# Stepwise substitutions in a nanobody against ribosomal protein bS20

The target was the small ribosomal subunit protein bS20 from Myxococcia, and the binder was a 125-residue nanobody. Numbering runs sequentially along each chain and follows no antibody scheme.

Target sequence: MANHKSALKRNRQNIKRREANRVLRSGMRTQLKKAREEIQKGGADWKEGEVKAAVRSLAAMAQKGILKRTTASRRISRLMKAANAS

Starting design: QVQLVETGGGLVQAGGSLRLSCAASGRSFSALYMAWFRQAPGTEREFVALINGNGATIYADSVKGRFVISRDNDKNMAYLQMNSLKSEDTAIYYCGAARFIVDAGIVPPSQIEYWGQGTQVTVSS

Co-folded model of the target and the binder:
């Protein structure tokens, strides 16, 4: 019981962190969807628009540890290749 | 570019309710994070609520359970339903938007790419 206040504070911080991460992951899925739609239209540029937003989101998730770095790298590579081919 | 215009501010008694609207113009609204911030005199602009393109939300602790952020992607609108208002909710409320957010916990104003002009909310006791 000596760390009861600290345990409660840590638990509240963990809940907030999980909710924030869920919002970021959900937003990333939307951004990936929009990036793929932009690529399907043709003329997509990974340096601009929806593809850029998706790439930045994937990189940020990897940096925060929400997504494995290898997974982020693979998805980024696939997006850039698809955008360049379009 | 995205342009944002807030409406719905005004004077309301404590315990009352008010709904703010944010009309967005420009393309790709459904891909934007939409947010509400507020600024009381003599303070920094503070995060209120965030909603992603899928409708997932996060709130500042001070408004959780009282405020509801929502969006209508067909109409390019975001909303803030404010219930059980308190005098400390008095502020200018700003709509914000960004395509990229790195931290959804307490979103700093620097992550917001586009801002509206703000709408005054005054809560009287």
């Amino acid at each position: 019981m000596a760390n009861h206040k600290s345990a409660l504070k840590r638990n509240r911080q963990n809940i907030k962190r999980r909710e924030a991460n869920r919002v970021l992951r959900s937003g990333m899925r939307t951004q990936l969807k929009k990036a793929r739609e932009e690529i399907q239209k043709g003329g997509a540029d990974w340096k601009e628009g929806e593809v850029k937003a998706a790439v930045r989101s994937l990189a940020a998730m990897a940096q925060k540890g929400i997504l494995k770095r290898t997974t982020a790298s693979r998805r980024i590579s696939r997006l850039m290749k698809a955008a360049n081919a379009s | 570019q995205v342009q944002l215009v807030e409406t719905g501010g005004g004077l309301v008694q404590a315990g009352g309710s008010l709904r703010l609207s944010c009309a967005a113009s420009g393309r790709s609204f459904s891909a934007l994070y939409m947010a509400w911030f507020r600024q009381a005199p003599g303070t920094e602009r503070e995060f209120v609520a965030l909603i992603n393109g899928n409708g997932a939300t996060i709130y500042a602790d001070s408004v959780k359970g009282r405020f509801v952020i929502s969006r209508d992607n067909d109409k390019n609108m975001a909303y803030l339903q404010m219930n059980s208002l308190k005098s400390e909710d008095t502020a200018i409320y700003y709509c914000g938007a960004a395509r990229f957010i790195v931290d959804a916990g307490i979103v700093p104003p620097s992550q917001i790419e586009y801002w509206g002009q703000g709408t005054q909310v005054t809560v009287s006791s």

Nothing was measured at the bench: every structure and every effect described here was computed.

The starting design sat against a largely helical surface. In CDR1, Ser28 and Ser30 hydrogen-bonded to target Glu50 and Lys34, respectively. In CDR2, Asn52 and Asn54 made hydrogen bonds around target Ser26, while Ile58 rested on target Glu19 and Ala20. CDR3 placed Phe100 against target Arg56, Ser57 and Ala60, and both Ile101 and Ala104 against target Leu24. Framework Asp61 and Lys64 formed salt bridges with target Lys16 and Glu19, respectively.

Each step was made from the best design so far, called the template, and compared with it.

## Step 1: Y33I/A104I

Binder Tyr33 grazed target Val23, Leu24, Gly27, Met28 and Gln31, and binder Ala104 lay against target Ala20, Val23 and Leu24. Changing both to isoleucine was expected to hurt badly, so the template stayed. No reliable pose emerged. The larger residue at 104 may have crowded the helix, or the ring at 33 may have been needed, but the pair could not distinguish these causes.

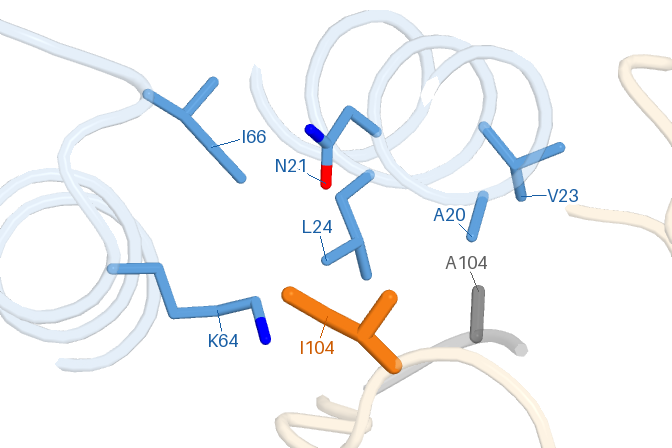
A104I laid onto the template's pose near target Ala20, Val23 and Leu24, with the old side chain gray, the new one orange and target residues blue. In every panel, a dashed line is a polar contact in that particular model; the description keeps to bonds found in a majority of the models.

## Step 2: F100V

Phe100 in CDR3 covered target Arg56, Ser57 and Ala60. Valine here was computed to be favorable, and F100V entered the template.

Val100 kept only the Arg56 contact, but other binder residues gained ground. Val102 reached target Ala60, Arg99 met target Ala53, and Tyr33 hydrogen-bonded to the backbone of target Leu24, although Ala104 left target Val23. The smaller side chain probably let the loop settle more closely against the helices.

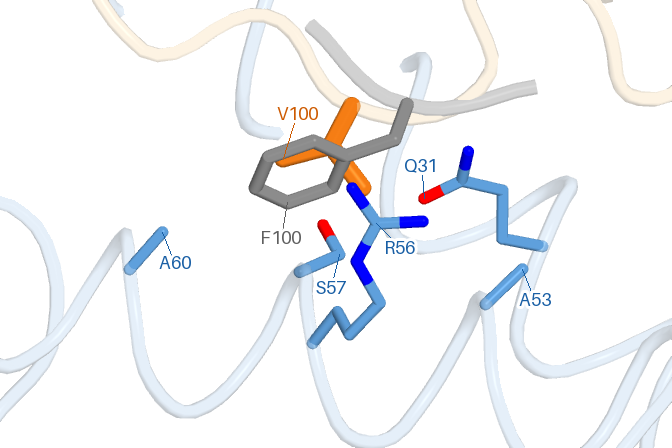
F100V beside target Ala53, Arg56, Ser57 and Ala60.

## Step 3: N54S/I58K

In CDR2, Asn54 hydrogen-bonded to target Ser26, and Ile58 lay across target Glu19, Ala20 and Val23. The double substitution was expected to reduce affinity sharply and was dropped. The variant could not be placed with confidence. Lysine may have suited this partly nonpolar patch poorly despite the nearby glutamate, though its effect was not separated from that of serine.

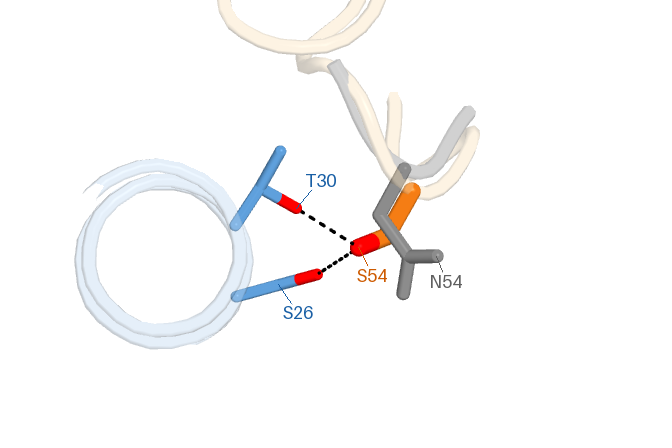
N54S with target Ser26 and Thr30.

## Step 4: S28A

Ser28 in CDR1 made a hydrogen bond to target Glu50. Removing its hydroxyl was computed to be about neutral, leaving the template unchanged. Ala28 still touched Glu50, and binder Glu113 gained a salt bridge with target Arg56. The hydrogen bond apparently contributed little, or its loss was offset.

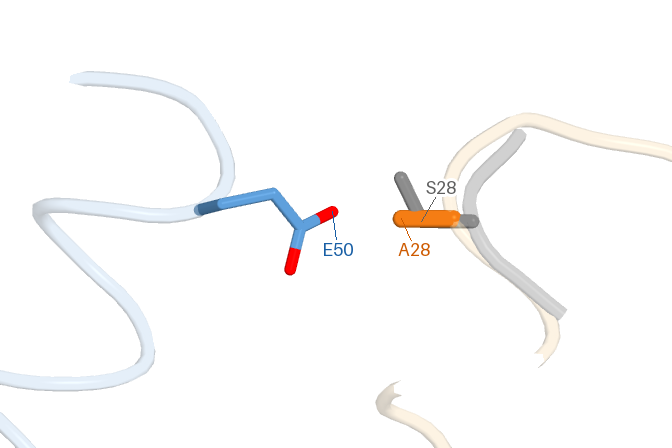
S28A next to target Glu50.

## Step 5: N52Q/G53D

Asn52 in CDR2 hydrogen-bonded to target Ser26 and the backbone of target Val23, and it sat against Val23 and Gly27. Binder Gly53 only brushed target Thr30. Together the substitutions were computed to be highly unfavorable and were discarded. There was no dependable pose to inspect. The longer glutamine could have misplaced the amide, or aspartate could have strained the loop where glycine had allowed flexibility.

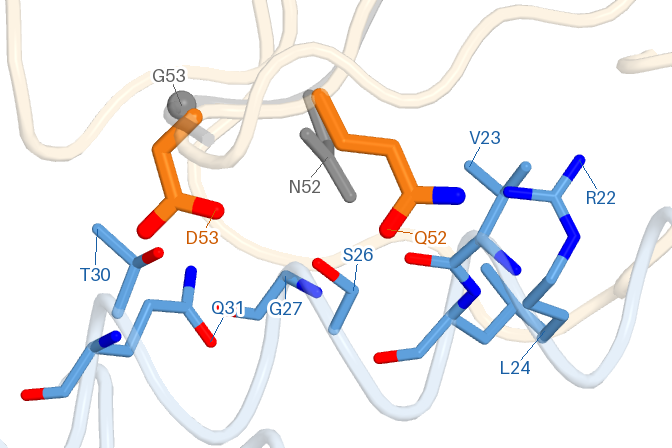
N52Q/G53D laid onto the template's pose, with target Val23, Ser26, Gly27 and Thr30.

## Step 6: N54G/R99L

Binder Asn54 hydrogen-bonded to target Ser26. Arg99 in CDR3 formed a salt bridge with target Glu50, touched target Ala53 and bonded through its backbone to target Gln31. This pair was expected to enhance affinity, and both substitutions were carried forward.

Gly54 merely skimmed target Thr30. Leu99 gave up the salt bridge but kept the other contacts. Binder Glu113 paired with target Arg56, while binder Ile58 lost target Ala20. Leucine may have removed repulsion near Arg56, and glycine may have eased the CDR2 turn, but neither could be credited alone.

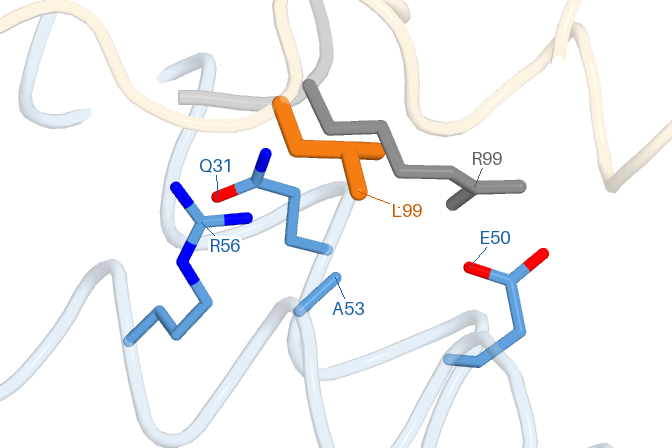
R99L among target Gln31, Glu50, Ala53 and Arg56.

## Step 7: I58Y

Binder Ile58 now rested on target Glu19 and Val23. Tyrosine in its place was expected to hurt, and isoleucine was retained. Tyr58 contacted target Glu19 and Ala20. That exchange did not clearly explain the loss, although a long, flat ring may have fitted the helix less well than a compact, branched side chain.

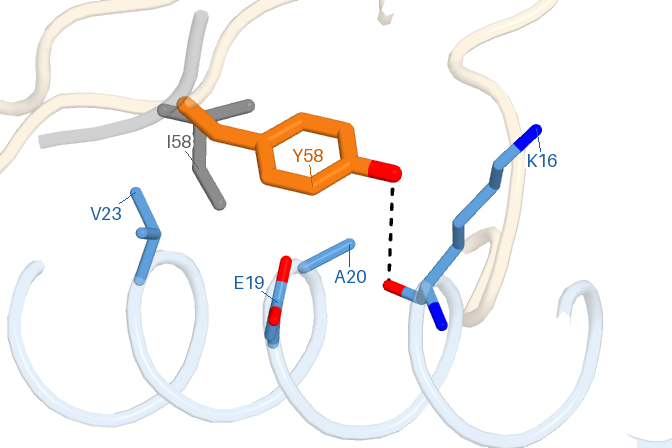
I58Y with target Lys16, Glu19, Ala20 and Val23.

## Step 8: T57I

Thr57 in CDR2 made only glancing contact with target Glu19 and Val23. Predicted affinity hardly moved with isoleucine, so the template stood. Ile57 still just grazed Val23, while binder Ala56 came to rest on that residue. Position 57 probably lay too far from the surface for extra hydrophobicity to matter.

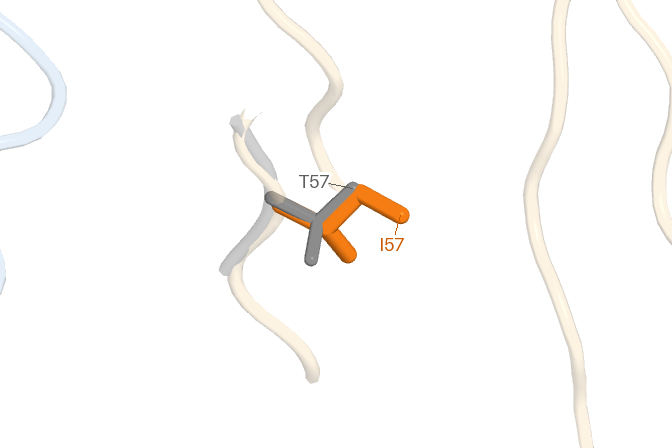
T57I, with no target residue close enough to be drawn.

## Step 9: I58K/L99I

Binder Ile58 contacted target Glu19 and Val23. Binder Leu99 touched target Ala53 and held the backbone hydrogen bond to target Gln31. Replacing both was computed to be strongly unfavorable, and neither substitution was kept. No trustworthy pose was found. I58K had also been present in step 3, which made it the likelier cause, but the branching of isoleucine next to the backbone at 99 might also have interfered.

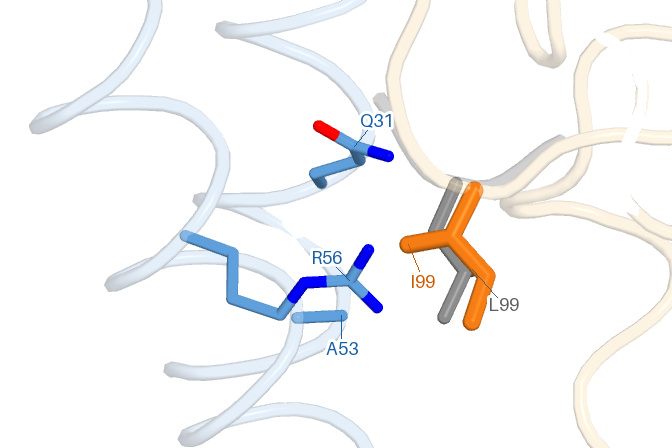
L99I near target Gln31, Ala53 and Arg56.

## Step 10: Y33L

Tyr33 in CDR1 lay against target Leu24 and hydrogen-bonded to its backbone. Leucine was expected to reduce affinity greatly and was rejected. The complex could no longer be modelled confidently. As with isoleucine in step 1, an aliphatic side chain probably lacked the reach and flat face of tyrosine, and it offered no hydroxyl.

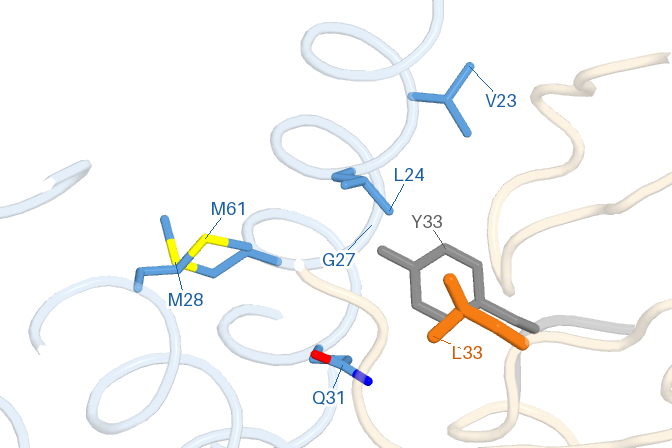
Y33L with target Leu24, Gly27, Met28 and Gln31.

## Step 11: Y33F

This substitution kept the ring of binder Tyr33, which touched target Leu24, and removed the hydroxyl available to that residue's backbone. It was computed to be unfavorable, though less so than leucine, and tyrosine stayed.

Phe33 contacted target Leu24 and Gly27 without the hydrogen bond. Binder Ala56 gained target Val23, and binder Ile58 shifted from target Glu19 to Ala20. Taken with step 10, this suggested that both ring and hydroxyl contributed.

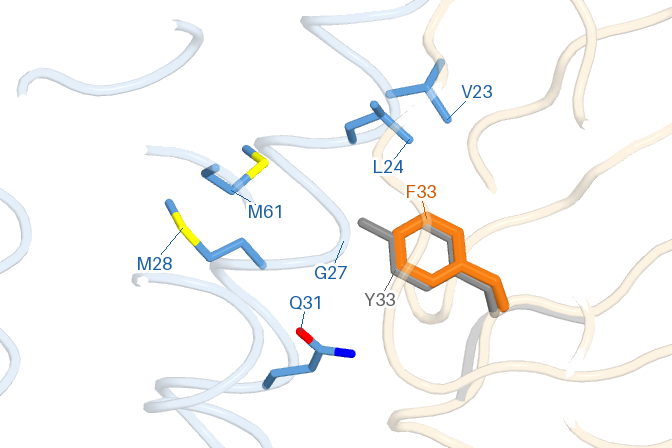
Y33F with target Val23, Leu24, Gly27 and Met28.

## Step 12: G105Y

Gly105 in CDR3 scarcely reached target Ala20. Adding a tyrosine side chain was expected to help, and G105Y joined the template.

Tyr105 lay against target Lys16 and Arg17. Binder Ile58 regained target Ala20, while binder Asp61 lost its salt bridge with Lys16. Lysine and arginine have long aliphatic stems and positive tips that both suit an aromatic ring, so the added surface plausibly outweighed the lost ion pair.

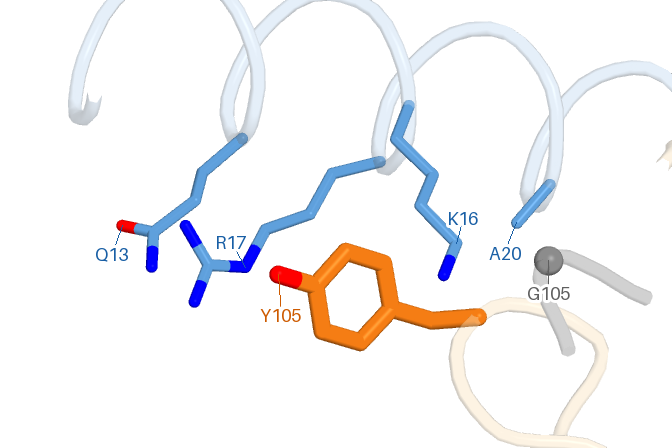
G105Y beside target Gln13, Lys16, Arg17 and Ala20.

## Step 13: I58Y

In the updated template, binder Ile58 sat on target Glu19 and Ala20. Tyrosine was expected to reduce affinity here too, and it was not adopted. Tyr58 touched the same residues, and the salt bridge between binder Asp61 and target Lys16 returned. The contacts did not account for the decline, leaving poorer shape fit as a possibility.

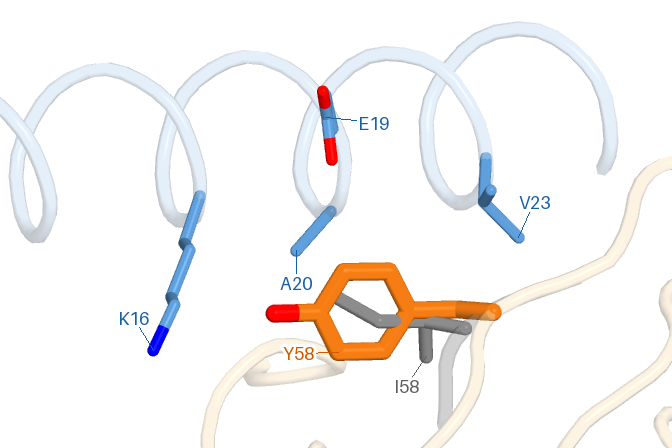
I58Y alongside target Lys16, Glu19, Ala20 and Val23.

## Step 14: S28A

By now binder Ser28 only brushed target Gly49 and Glu50. Alanine was expected neither to help nor to hurt, and serine remained. Ala28 made closer contact with Glu50, but the agreement with step 4 suggested that this edge of CDR1 contributed little either way.

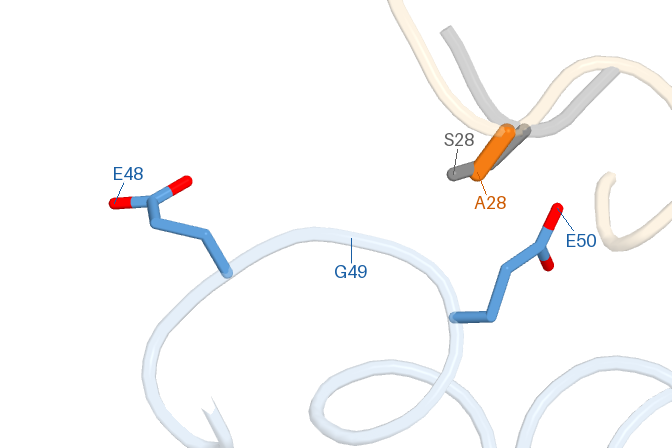
S28A near target Glu48, Gly49 and Glu50.

## Step 15: D103S

Asp103 in CDR3 had a marginal contact with target Leu24. The computed effect of serine was negligible, so the template was kept. Ser103 touched Leu24 just as lightly. In this setting, the negative charge did not appear to be important.

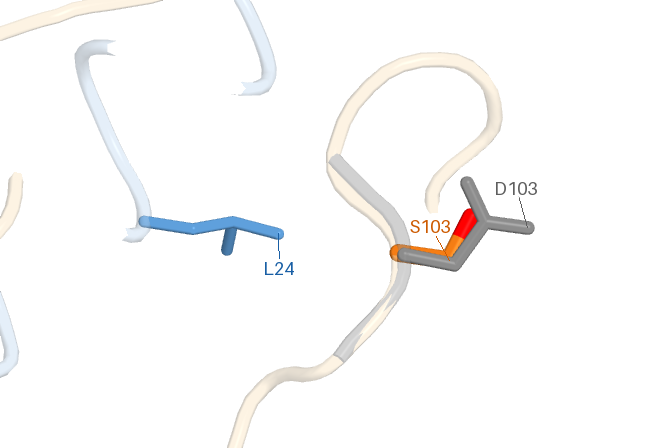
D103S next to target Leu24.

## Step 16: I58Y/D103S

Binder Ile58 rested on target Glu19 and Ala20, and binder Asp103 skimmed target Leu24. Combined, the substitutions were expected to hurt severely and were set aside. No convincing pose resulted. The loss exceeded what steps 13 and 15 had suggested, for reasons the contacts could not show. A substitution that looked neutral alone may have mattered once the interface was already compromised.

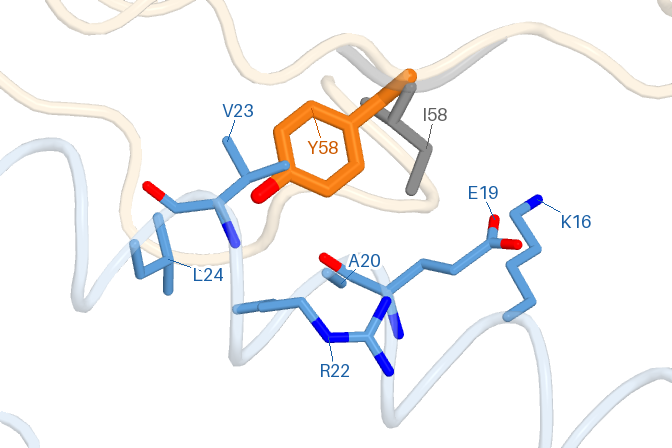
I58Y laid onto the template's pose, with target Lys16, Glu19, Ala20 and Val23.

## Step 17: S30D

Ser30 in CDR1 lightly touched target Thr30, Lys34 and Glu50. Aspartate left the expected affinity about the same and was not carried forward. Asp30 did lie against Lys34 and form a salt bridge with it. The cost of taking water away from both charges, or the nearness of target Glu50, may have cancelled the gain.

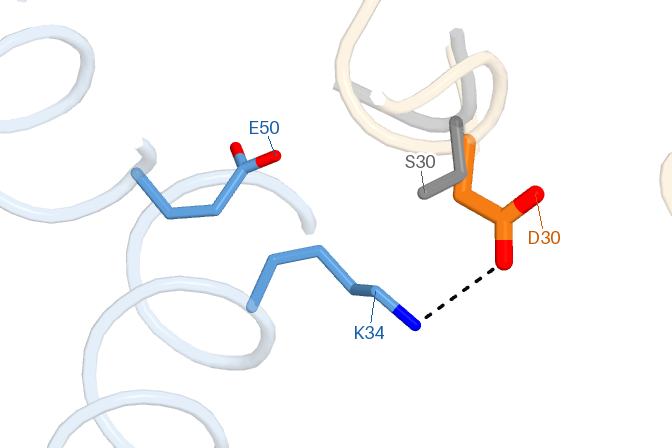
S30D with target Lys34 and Glu50.

## Step 18: I58Y/Q111N

Binder Ile58 contacted target Glu19 and Ala20, whereas Gln111 in CDR3 had no persistent target contact. The pair was computed to be unfavorable, and the template held.

Tyr58 kept the same partners, and Asn111 likewise found no steady one. Binder Asp61 regained target Lys16, but binder Val102 lost target Ala60 and target Lys64. The outcome resembled that of I58Y alone, so tyrosine was probably the main cause.

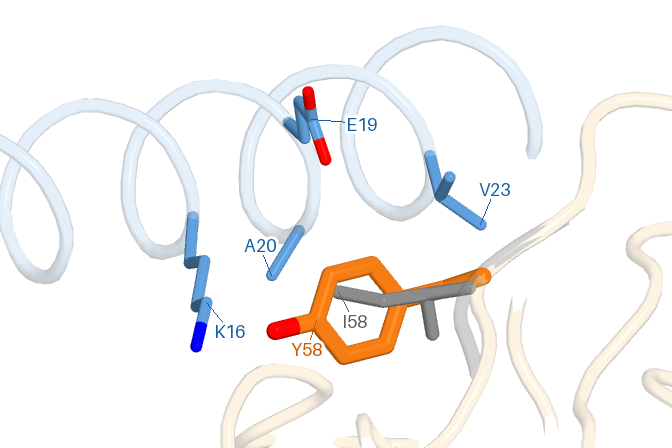
I58Y near target Lys16, Glu19, Ala20 and Val23.

## Step 19: N52Y

Binder Asn52 hydrogen-bonded to target Ser26 and the backbone of target Val23 while resting on target Gly27. Tyrosine was expected to reduce affinity substantially, and asparagine was retained.

Tyr52 bonded to the Gly27 backbone instead and spread over target Gly27, Thr30 and Gln31. Binder Ala31 lost its backbone hydrogen bond to Gln31, and binder Leu99 lost target Ala53. The bulky ring seemed to sacrifice the close amide contacts and disturb the adjacent loops.

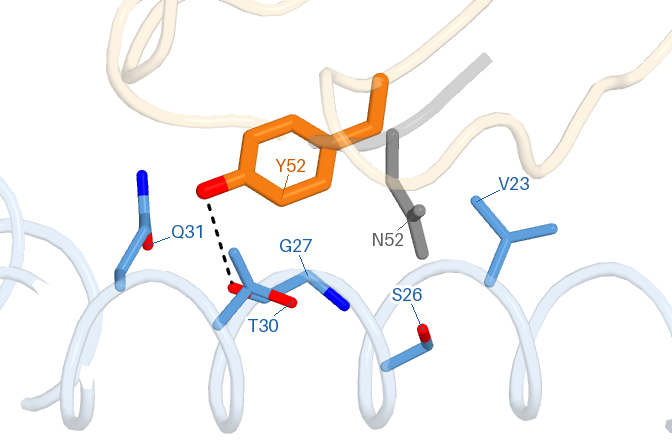
N52Y among target Val23, Ser26, Gly27, Thr30 and Gln31.

## The resulting design

The best design was the template from step 12, carrying N54G/R99L/F100V/G105Y. It was computed to be far more favorable than the start, and its interface was predicted with moderate confidence.

Final sequence: QVQLVETGGGLVQAGGSLRLSCAASGRSFSALYMAWFRQAPGTEREFVALINGGGATIYADSVKGRFVISRDNDKNMAYLQMNSLKSEDTAIYYCGAALVIVDAYIVPPSQIEYWGQGTQVTVSS

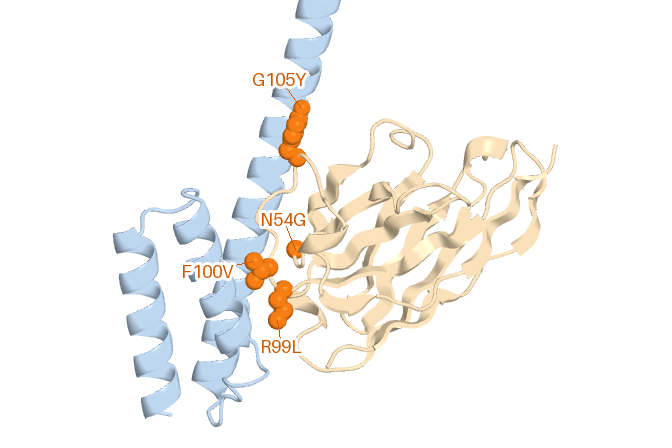
The whole final complex, with the target pale blue, the binder pale orange and the side chains that differ from the start as orange spheres.

## What the predictions favored against bS20

At the center of the site, around target Val23 to Gly27, the predictions favored binder side chains that could hydrogen-bond to the helix backbone. Tyr33 supplied a ring and a hydroxyl, and Asn52 a short amide. Nearby, target Glu19 and Ala20 were best matched by the compact, hydrophobic binder Ile58.

In CDR3, the favored pattern was modest nonpolar side chains with an aromatic one at the edge. Valine was preferred to phenylalanine at 100, against target Arg56, and tyrosine to glycine at 105, along target Lys16 and Arg17. Binder Ile101, Val102 and Ala104 supplied further packing, though none was varied alone. Binder Leu99 and Gly54 were favored as a pair.

The predictions argued against losing the ring or hydroxyl at binder position 33, against tyrosine at 52 or 58, and against the tested pairs containing N52Q or I58K. Binder positions 28, 30, 57 and 103 tolerated the single substitutions tried without benefit. Although the target was rich in positive charge, adding a salt bridge did not reliably help, and close shape fit appeared to count for more.